Client: This site on the outer membrane efflux protein from a Synergistaceae bacterium mixes leucines, valines and a tyrosine with charged and polar groups. How does a minibinder cover the greasy surface while satisfying its polar neighbours?

The target is: MLEQDKIALEQKELDVKSEVETAWAEIESTLQHLKASEKALELAKESLRLAEVGFREGVTPQLDLLNAQTSLTSARLDHARSQYNHLLTIVALKVTEGTVIEWTGERR

The starting binder is: SPEAEQLDRIVRLLGSPEEQAEVAERLAAAAPDDDELRRLGREQRRAYRRRDEPGQQRTLRQMLRRAVERGVDVVAIVDSVL

Backbone model:
């Protein structure tokens, strides 16, 4: 009985450590995606601006203007989704850290 | 919808009514000219005072979505509270 309790405790300690490591990896992954989505959004905005000017000047087909508008819409959606994903990883880490602090606080 | 599910998860993980209220205050302050965020901020404050946790969560979800639409750096705001 006492030895089974010790094994279960050791497994839980390993589980918590793995959760923290996964949370940090997810933060890094979502941060890189967020940065890429920000750049893509900036490029889509600039592409639309140029397409609008070219359309008014008569040198850009209407289809190209529509494609730029569609691309901007897609970049905005991806950017918003990337922000939510990264925010979720930040909040998830804080919850995980709170669990670890409570659990390991007995060692102080 | 994927965005709505993401927002639901975020708000559920922000389990403290105090943290939700503080995030809401900072979201509204980040875009003071936005009528929608001002209205939602008043609703969030009212829900917090009445201990209406479902109302707090619903309003905060709407504020996060609106703040993202307005270009507010919601990650920086939430991180600063946590």
């Amino acid at each position: 009985m006492l030895e089974q309790d010790k094994i279960a405790l050791e497994q839980k300690e390993l589980d918590v450590k793995s959760e923290v490591e996964t949370a940090w990896a997810e933060i890094e992954s979502t941060l890189q995606h967020l940065k890429a989505s920000e750049k893509a959004l900036e490029l889509a905005k600039e592409s639309l601006r140029l397409a609008e000017v070219g359309f008014r000047e008569g040198v850009t087909p209407q289809l190209d203007l529509l494609n730029a508008q569609t691309s901007l819409t897609s970049a905005r959606l991806d950017h918003a989704r990337s922000q939510y994903n990264h925010l979720l990883t930040i909040v998830a880490l804080k919850v995980t850290e709170g669990t670890v602090i409570e659990w390991t606080g007995e060692r102080r | 919808s994927p965005e709505a599910e993401q927002l639901d998860r975020i708000v559920r993980l922000l389990g403290s009514p105090e943290e939700q209220a503080e995030v809401a205050e900072r979201l509204a302050a980040a875009a003071p000219d936005d009528d929608e965020l001002r209205r939602l901020g008043r609703e969030q404050r009212r829900a917090y005072r009445r201990r209406d946790e479902p109302g707090q969560q619903r309003t905060l979800r709407q504020m996060l979505r609106r703040a993202v639409e307005r270009g507010v750096d919601v990650v920086a705001i939430v991180d600063s509270v946590l």

Consultant: All structures and outcomes here are computed predictions and may not match real binding. Initially, the binder's first helix lays Glu3, Gln6, Leu7 and Ile10 against target Tyr84, while Val75 and Val78 in its fifth helix cover target Leu87. Each round modifies the best design so far, the template. Residues are the binder's unless I assign them to the target.

Client: Round one makes Pro2 to Glu and Leu13 to Lys in the first helix. Pro2 has no steady contact, and Leu13 rests on target Val91. Is the predicted binding weaker?

Consultant: It is predicted to be stronger, in fact, and both enter the template. Lys13 still meets target Val91, Glu2 grazes target Arg81, and Glu3 gains a hydrogen bond to target Tyr84. Lysine's hydrocarbon stem probably stands in for leucine, though either substitution could supply the gain.

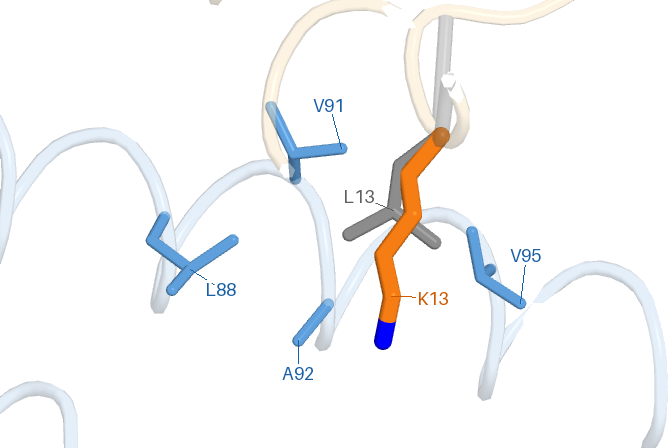
Leu13 to Lys, with the old side chain gray, the new one orange, and target Leu88, Val91, Ala92 and Val95 blue. Only one of the repeated predictions is pictured each time, with dashes for its possible hydrogen bonds; the text goes by what most predictions agree on, which may be fewer bonds.

Client: Round two makes Val74 to Ile and Ala76 to Pro in the fifth helix. Only Val74 reaches the target, brushing its Leu87. Is modelled affinity lost or gained?

Consultant: Modelled affinity rises, and both are kept. Ile74 lies against target Tyr84, while Pro76 makes no lasting contact. The extra carbon may improve packing, or proline may steady the start of the helix.

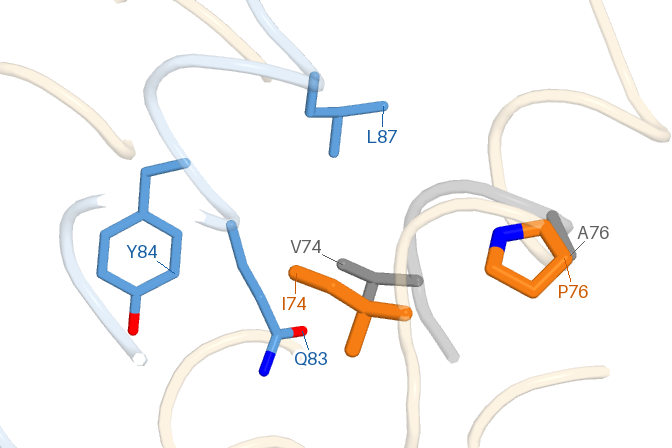
Val74 to Ile and Ala76 to Pro, with target Gln83, Tyr84 and Leu87.

Client: Round three makes Glu3 to Tyr and Asp73 to Ser. Glu3 packs and hydrogen-bonds with target Tyr84, and Asp73, in a loop, skims target Gln83. Is the pair deleterious?

Consultant: Yes, severely so in the prediction, and the template stays. No reliable bound arrangement emerges. Replacing glutamate with a bulky ring may be responsible, but serine could contribute.

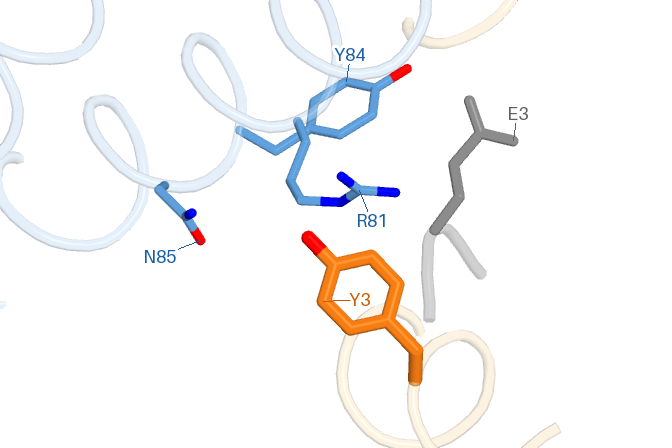
Glu3 to Tyr, overlaid on the template's pose, with target Arg81, Tyr84 and Asn85.

Client: Round four makes Arg9 to Gln and Asp73 to Arg. Arg9, in the first helix, leans on target Leu88, and Asp73 still skims target Gln83. Should we expect a weaker binder?

Consultant: We should expect a stronger one, and both carry forward. Arg73 forms a salt bridge with target Glu38, while Gln9 only grazes target Leu88. Glu19 also pairs with target Lys94, and Ile74 gains packing on target Gln83. A long positive side chain facing an acid is a plausible reason, although its effect is not isolated.

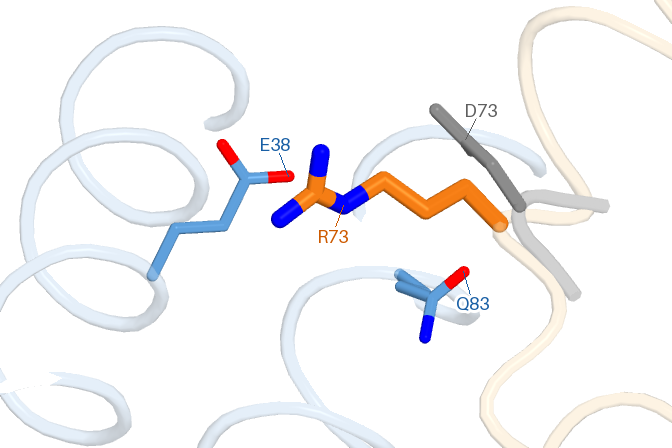
Asp73 to Arg, with target Glu38 and Gln83.

Client: Round five makes Glu3 to Asp, Gln9 to Phe and Leu82 to Pro. Glu3 bonds to target Tyr84, Gln9 grazes target Leu88, and the terminal Leu82 rests on target Lys94. Does affinity fall or rise?

Consultant: Predicted affinity falls sharply, so none is kept. The binder has no dependable placement. Aspartate's shorter reach or the loss of leucine's packing could matter.

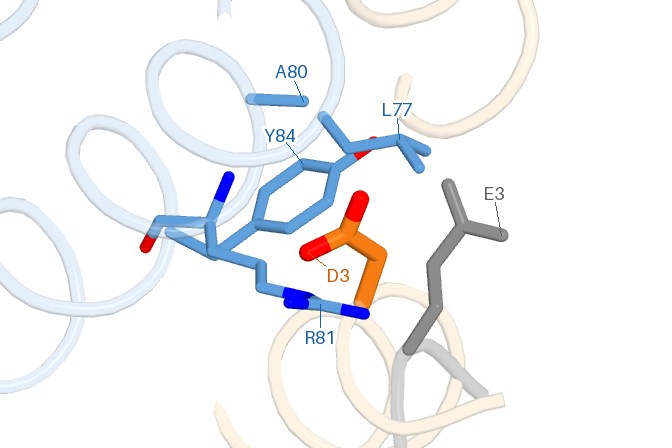
Glu3 to Asp, overlaid on the template's pose, with target Leu77, Arg81 and Tyr84.

Client: Round six makes Glu18 to Arg and Val23 to Ile, at second-helix positions without steady target contacts. Are they harmful?

Consultant: They are predicted to be very harmful, and both are dropped. The pose becomes uncertain, and the contacts don't explain why. The binder's own fold might be disturbed.

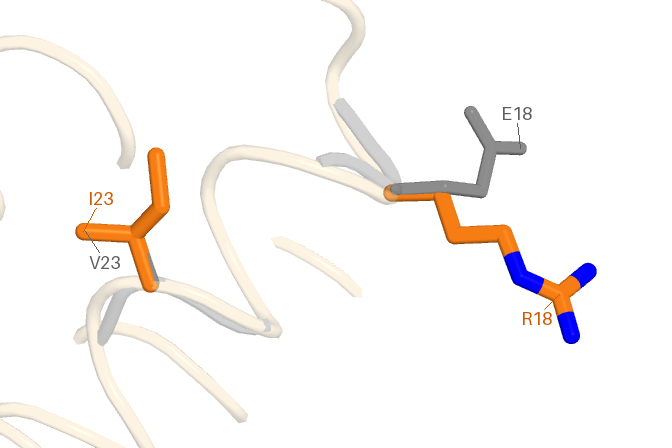
Glu18 to Arg and Val23 to Ile, with no target residue near enough to draw.

Client: Round seven makes Glu19 to Ile and Gln20 to Met in the second helix, and Gln56 to Val in the fourth. Only Glu19 engages the target, through a salt bridge to its Lys94. Does binding weaken?

Consultant: Computed binding strengthens, and this becomes the template. None of the new side chains holds a target contact, but the binder shifts. Glu3 reaches target Leu77 and loses its hydrogen bond to target Tyr84. Gln6 bonds to the backbone of target Arg81, and Lys13 moves from target Val91 to target Leu88. The benefit seems indirect, perhaps through better seating of the first helix.

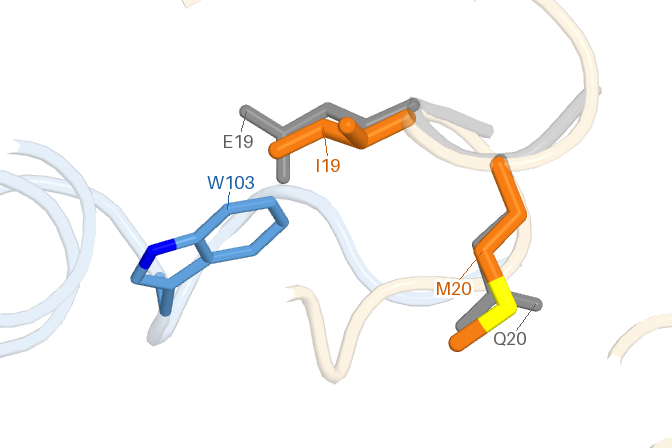
Glu19 to Ile and Gln20 to Met, with target Trp103 and the old binder overlaid on the new pose.

Client: Round eight makes Glu2 to Tyr, Glu3 to Met and Leu7 to Trp. Both glutamates now form salt bridges with target Arg81, and Leu7 sits on target Tyr84. Is affinity lost or gained?

Consultant: Much predicted affinity is lost, and the template stands. No trustworthy pose remains. Removing two acids beside an arginine is probably costly, and tryptophan may crowd the target's tyrosine.

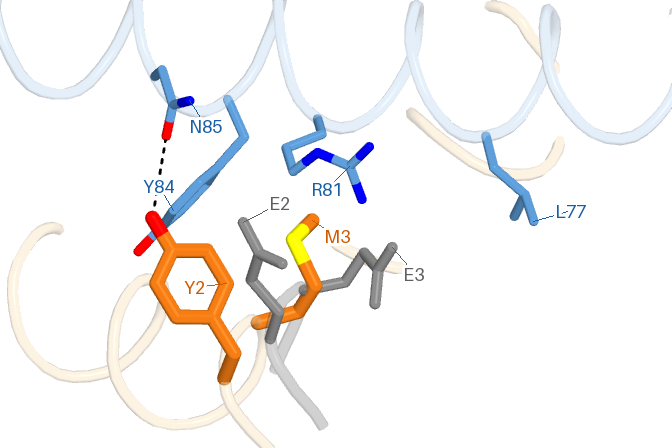
Glu2 to Tyr and Glu3 to Met, with target Leu77, Arg81 and Tyr84.

Client: Round nine makes Leu7 to Tyr and Arg51 to Glu. Leu7 touches target Tyr84, while Arg51, in a loop, has no stable contact. Is that deleterious?

Consultant: Yes, the prediction is far worse, and neither stays. The binder cannot be placed confidently. A ring may fit poorly at position 7, though the charge reversal could also matter.

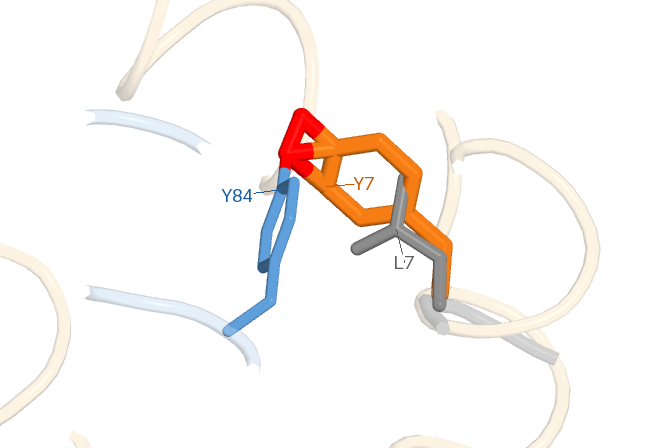
Leu7 to Tyr, with target Tyr84.

Client: Round ten makes Glu18 to Arg, Arg70 to Met in the fourth helix, and Arg73 to Asp. Only Arg73 has a steady partner, target Glu38. Is this a weaker binder?

Consultant: Yes, it is predicted to be weaker and is set aside. Asp73 merely brushes target Gln83, and several other contacts rearrange. The lost salt bridge is the likeliest cause. A pose survives with Arg18, which casts suspicion on Ile23 in round six, although the templates differ.

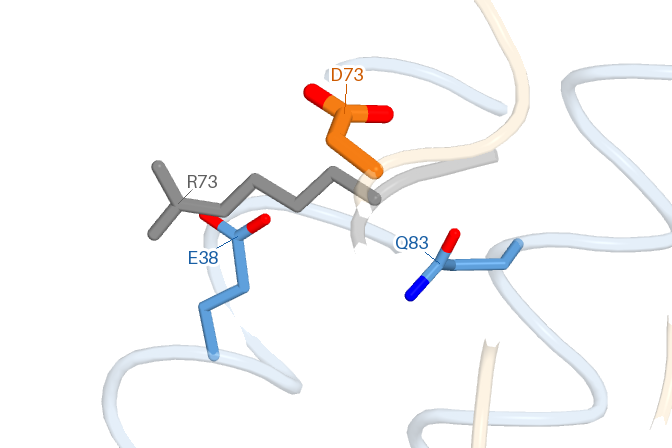
Arg73 to Asp, with target Glu38 and Gln83.

Client: Round eleven makes Glu3 to Phe and Val75 to His. Glu3 contacts target Leu77, Arg81 and Tyr84, and Val75 covers target His86 and Leu87. Which way does affinity move?

Consultant: Expected affinity drops steeply, leaving the template unchanged. There is no convincing pose to inspect. Phenylalanine cannot form a salt bridge, and histidine may be too large or polar for valine's place.

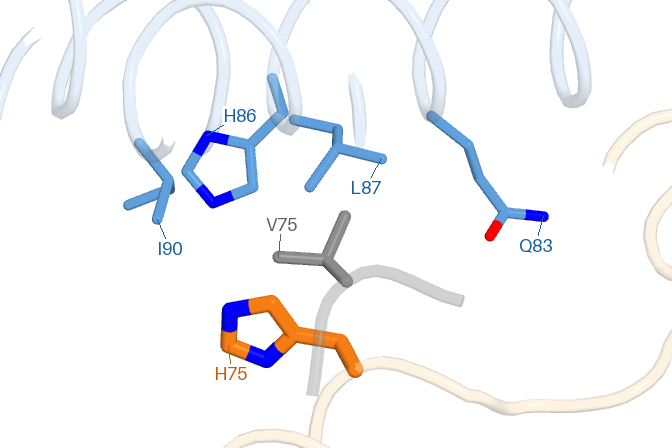
Val75 to His, overlaid on the template's pose, with target His86, Leu87 and Ile90.

Client: Round twelve makes Glu3 to Leu and Ile74 to Leu. Glu3 pairs with target Arg81. Ile74 nestles among target Gln83, Tyr84 and Leu87, its backbone bonding to that glutamine. Do these hurt binding?

Consultant: Yes, modelled binding suffers badly, and both are discarded. Placement is again unreliable. The missing charge is a recurring suspect, but leucine's different branching might also spoil the fit at 74.

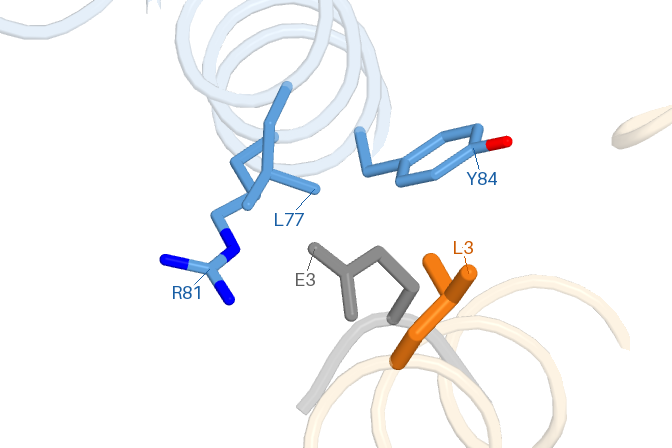
Glu3 to Leu, overlaid on the template's pose, with target Leu77, Arg81 and Tyr84.

Client: Round thirteen makes Leu7 to Phe and Ser16 to Gln. Leu7 lies on target Tyr84, and Ser16, in a loop, lacks a steady contact. Is binding weaker?

Consultant: It is predicted to be much weaker, so the template holds. No clear pose appears. Position 7 may have no room for aromatic rings, though each has come with other substitutions.

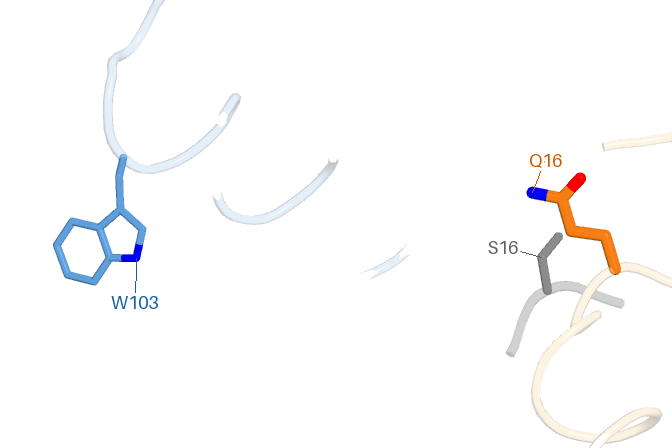
Ser16 to Gln, with target Trp103.

Client: Round fourteen makes Glu3 to Asp and Arg65 to Glu. Glu3 spans target Leu77, Arg81 and Tyr84, and Arg65, in the fourth helix, grazes that tyrosine. Does the variant lose or gain affinity?

Consultant: It loses a great deal of computed affinity and is not kept. Asp3 retains the salt bridge and tyrosine contact but misses target Leu77. The pose shifts, and Gln6 loses its bond to the backbone of target Arg81. Length may therefore matter alongside charge, though Glu65 could share the blame.

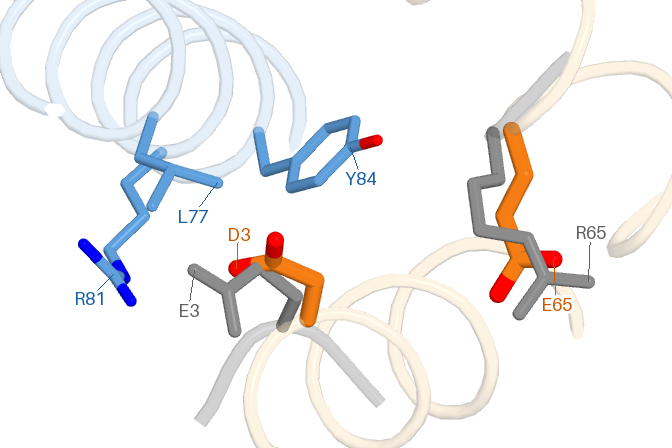
Glu3 to Asp and Arg65 to Glu, with target Leu77, Arg81 and Tyr84.

Client: Round fifteen makes Leu7 to Glu and Val75 to Thr. Leu7 covers target Tyr84, and Val75 covers target His86 and Leu87. Is this deleterious?

Consultant: Yes, greatly, by prediction, and neither carries forward. Both keep those partners, and Glu7 adds a hydrogen bond to target Tyr84, while Ile74 loses packing on target Gln83. Stripping water from these polar groups probably costs more than the new bond repays.

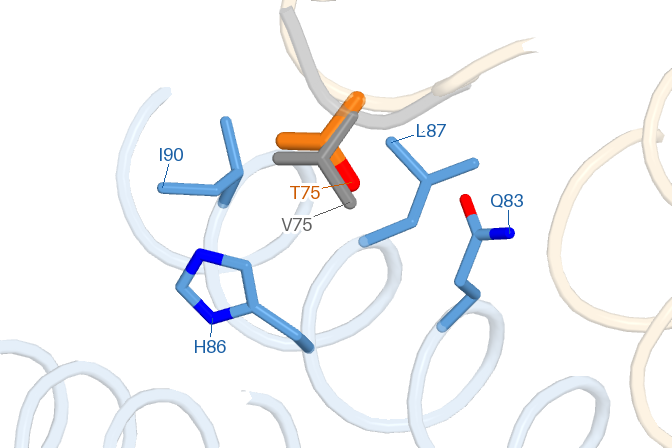
Val75 to Thr, with target Gln83, His86, Leu87 and Ile90.

Client: Round sixteen makes Ile10 to Ala and Lys13 to Tyr. Ile10 presses on target Tyr84, Leu87 and Leu88, and Lys13 shares target Leu88. Does that weaken the binder?

Consultant: Yes, expected binding is far weaker, and the template remains. The pose is unresolved. Alanine probably leaves a hollow over the hydrophobic patch, but tyrosine's effect cannot be separated.

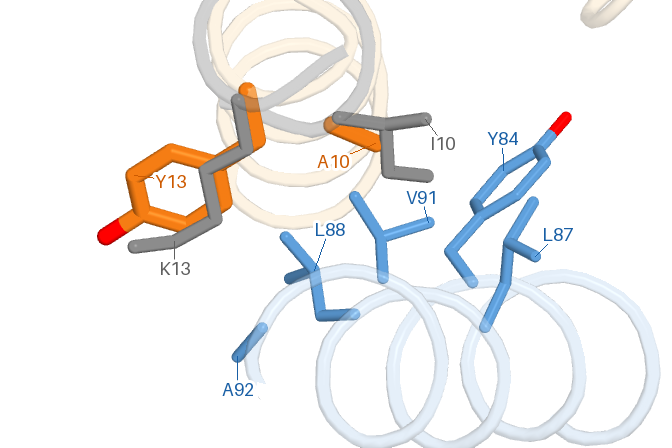
Ile10 to Ala and Lys13 to Tyr, overlaid on the template's pose, with target Tyr84, Leu87, Leu88 and Val91.

Client: Round seventeen makes Leu7 to Met and Arg73 to Gln. Leu7 meets target Tyr84, and Arg73 pairs with target Glu38. Is affinity lost or gained?

Consultant: Predicted affinity falls a long way, and both are rejected. Met7 still meets target Tyr84, but Gln73 only skims target Glu38 and Gln83. Glu3 trades its contact with target Leu77 for a hydrogen bond to target Tyr84, and Gln6 loses its bond to target Arg81. The missing salt bridge probably contributes, as may methionine's different shape.

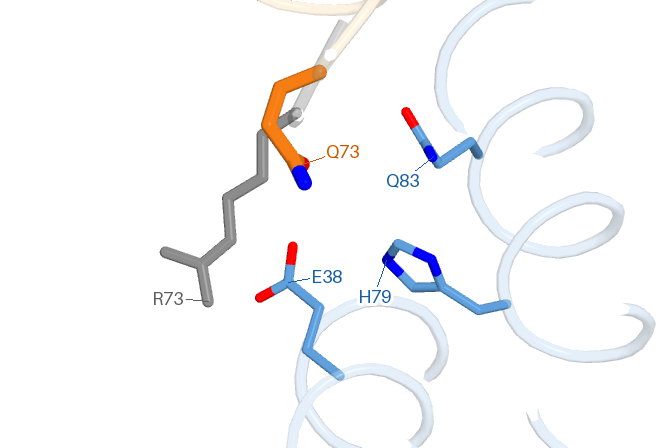
Arg73 to Gln, with target Glu38, His79 and Gln83.

Client: Which design comes out best overall?

Consultant: The template from round seven, which also carries the substitutions from rounds one, two and four. It is predicted to bind far better than the start, with a confidently modelled interface.

Its sequence is: SEEAEQLDQIVRKLGSPEIMAEVAERLAAAAPDDDELRRLGREQRRAYRRRDEPGVQRTLRQMLRRAVERGVRIVPIVDSVL

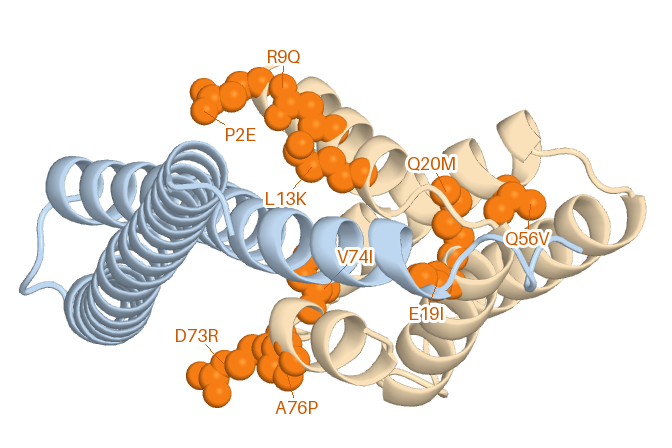
The final complex, with the target pale blue, the binder pale orange, and side chains that differ from the start as orange spheres.

Client: What does this target want from a binder?

Consultant: The predictions favor an aliphatic core around target Tyr84, Leu87 and Leu88, supplied by Leu7, Ile10, Val68, Ile74, Val75 and Val78. Leu14 and Leu82 extend it over target Val91.

Around that core, they favor complementary charges: Glu2 and Glu3 facing target Arg81, Arg73 facing target Glu38, and Asp79 facing target Lys94. Gln6 adds hydrogen bonds to target Asn85 and the backbone of target Arg81.

They argue against shortening or neutralizing Glu3, replacing Leu7 with a ring or an acid, shrinking Ile10, making position 75 polar, or removing the positive charge at 73. Positions away from the interface also deserve care, since changes there accompany both predicted gains and losses. Every round combines substitutions, so each preference at a single position remains an inference.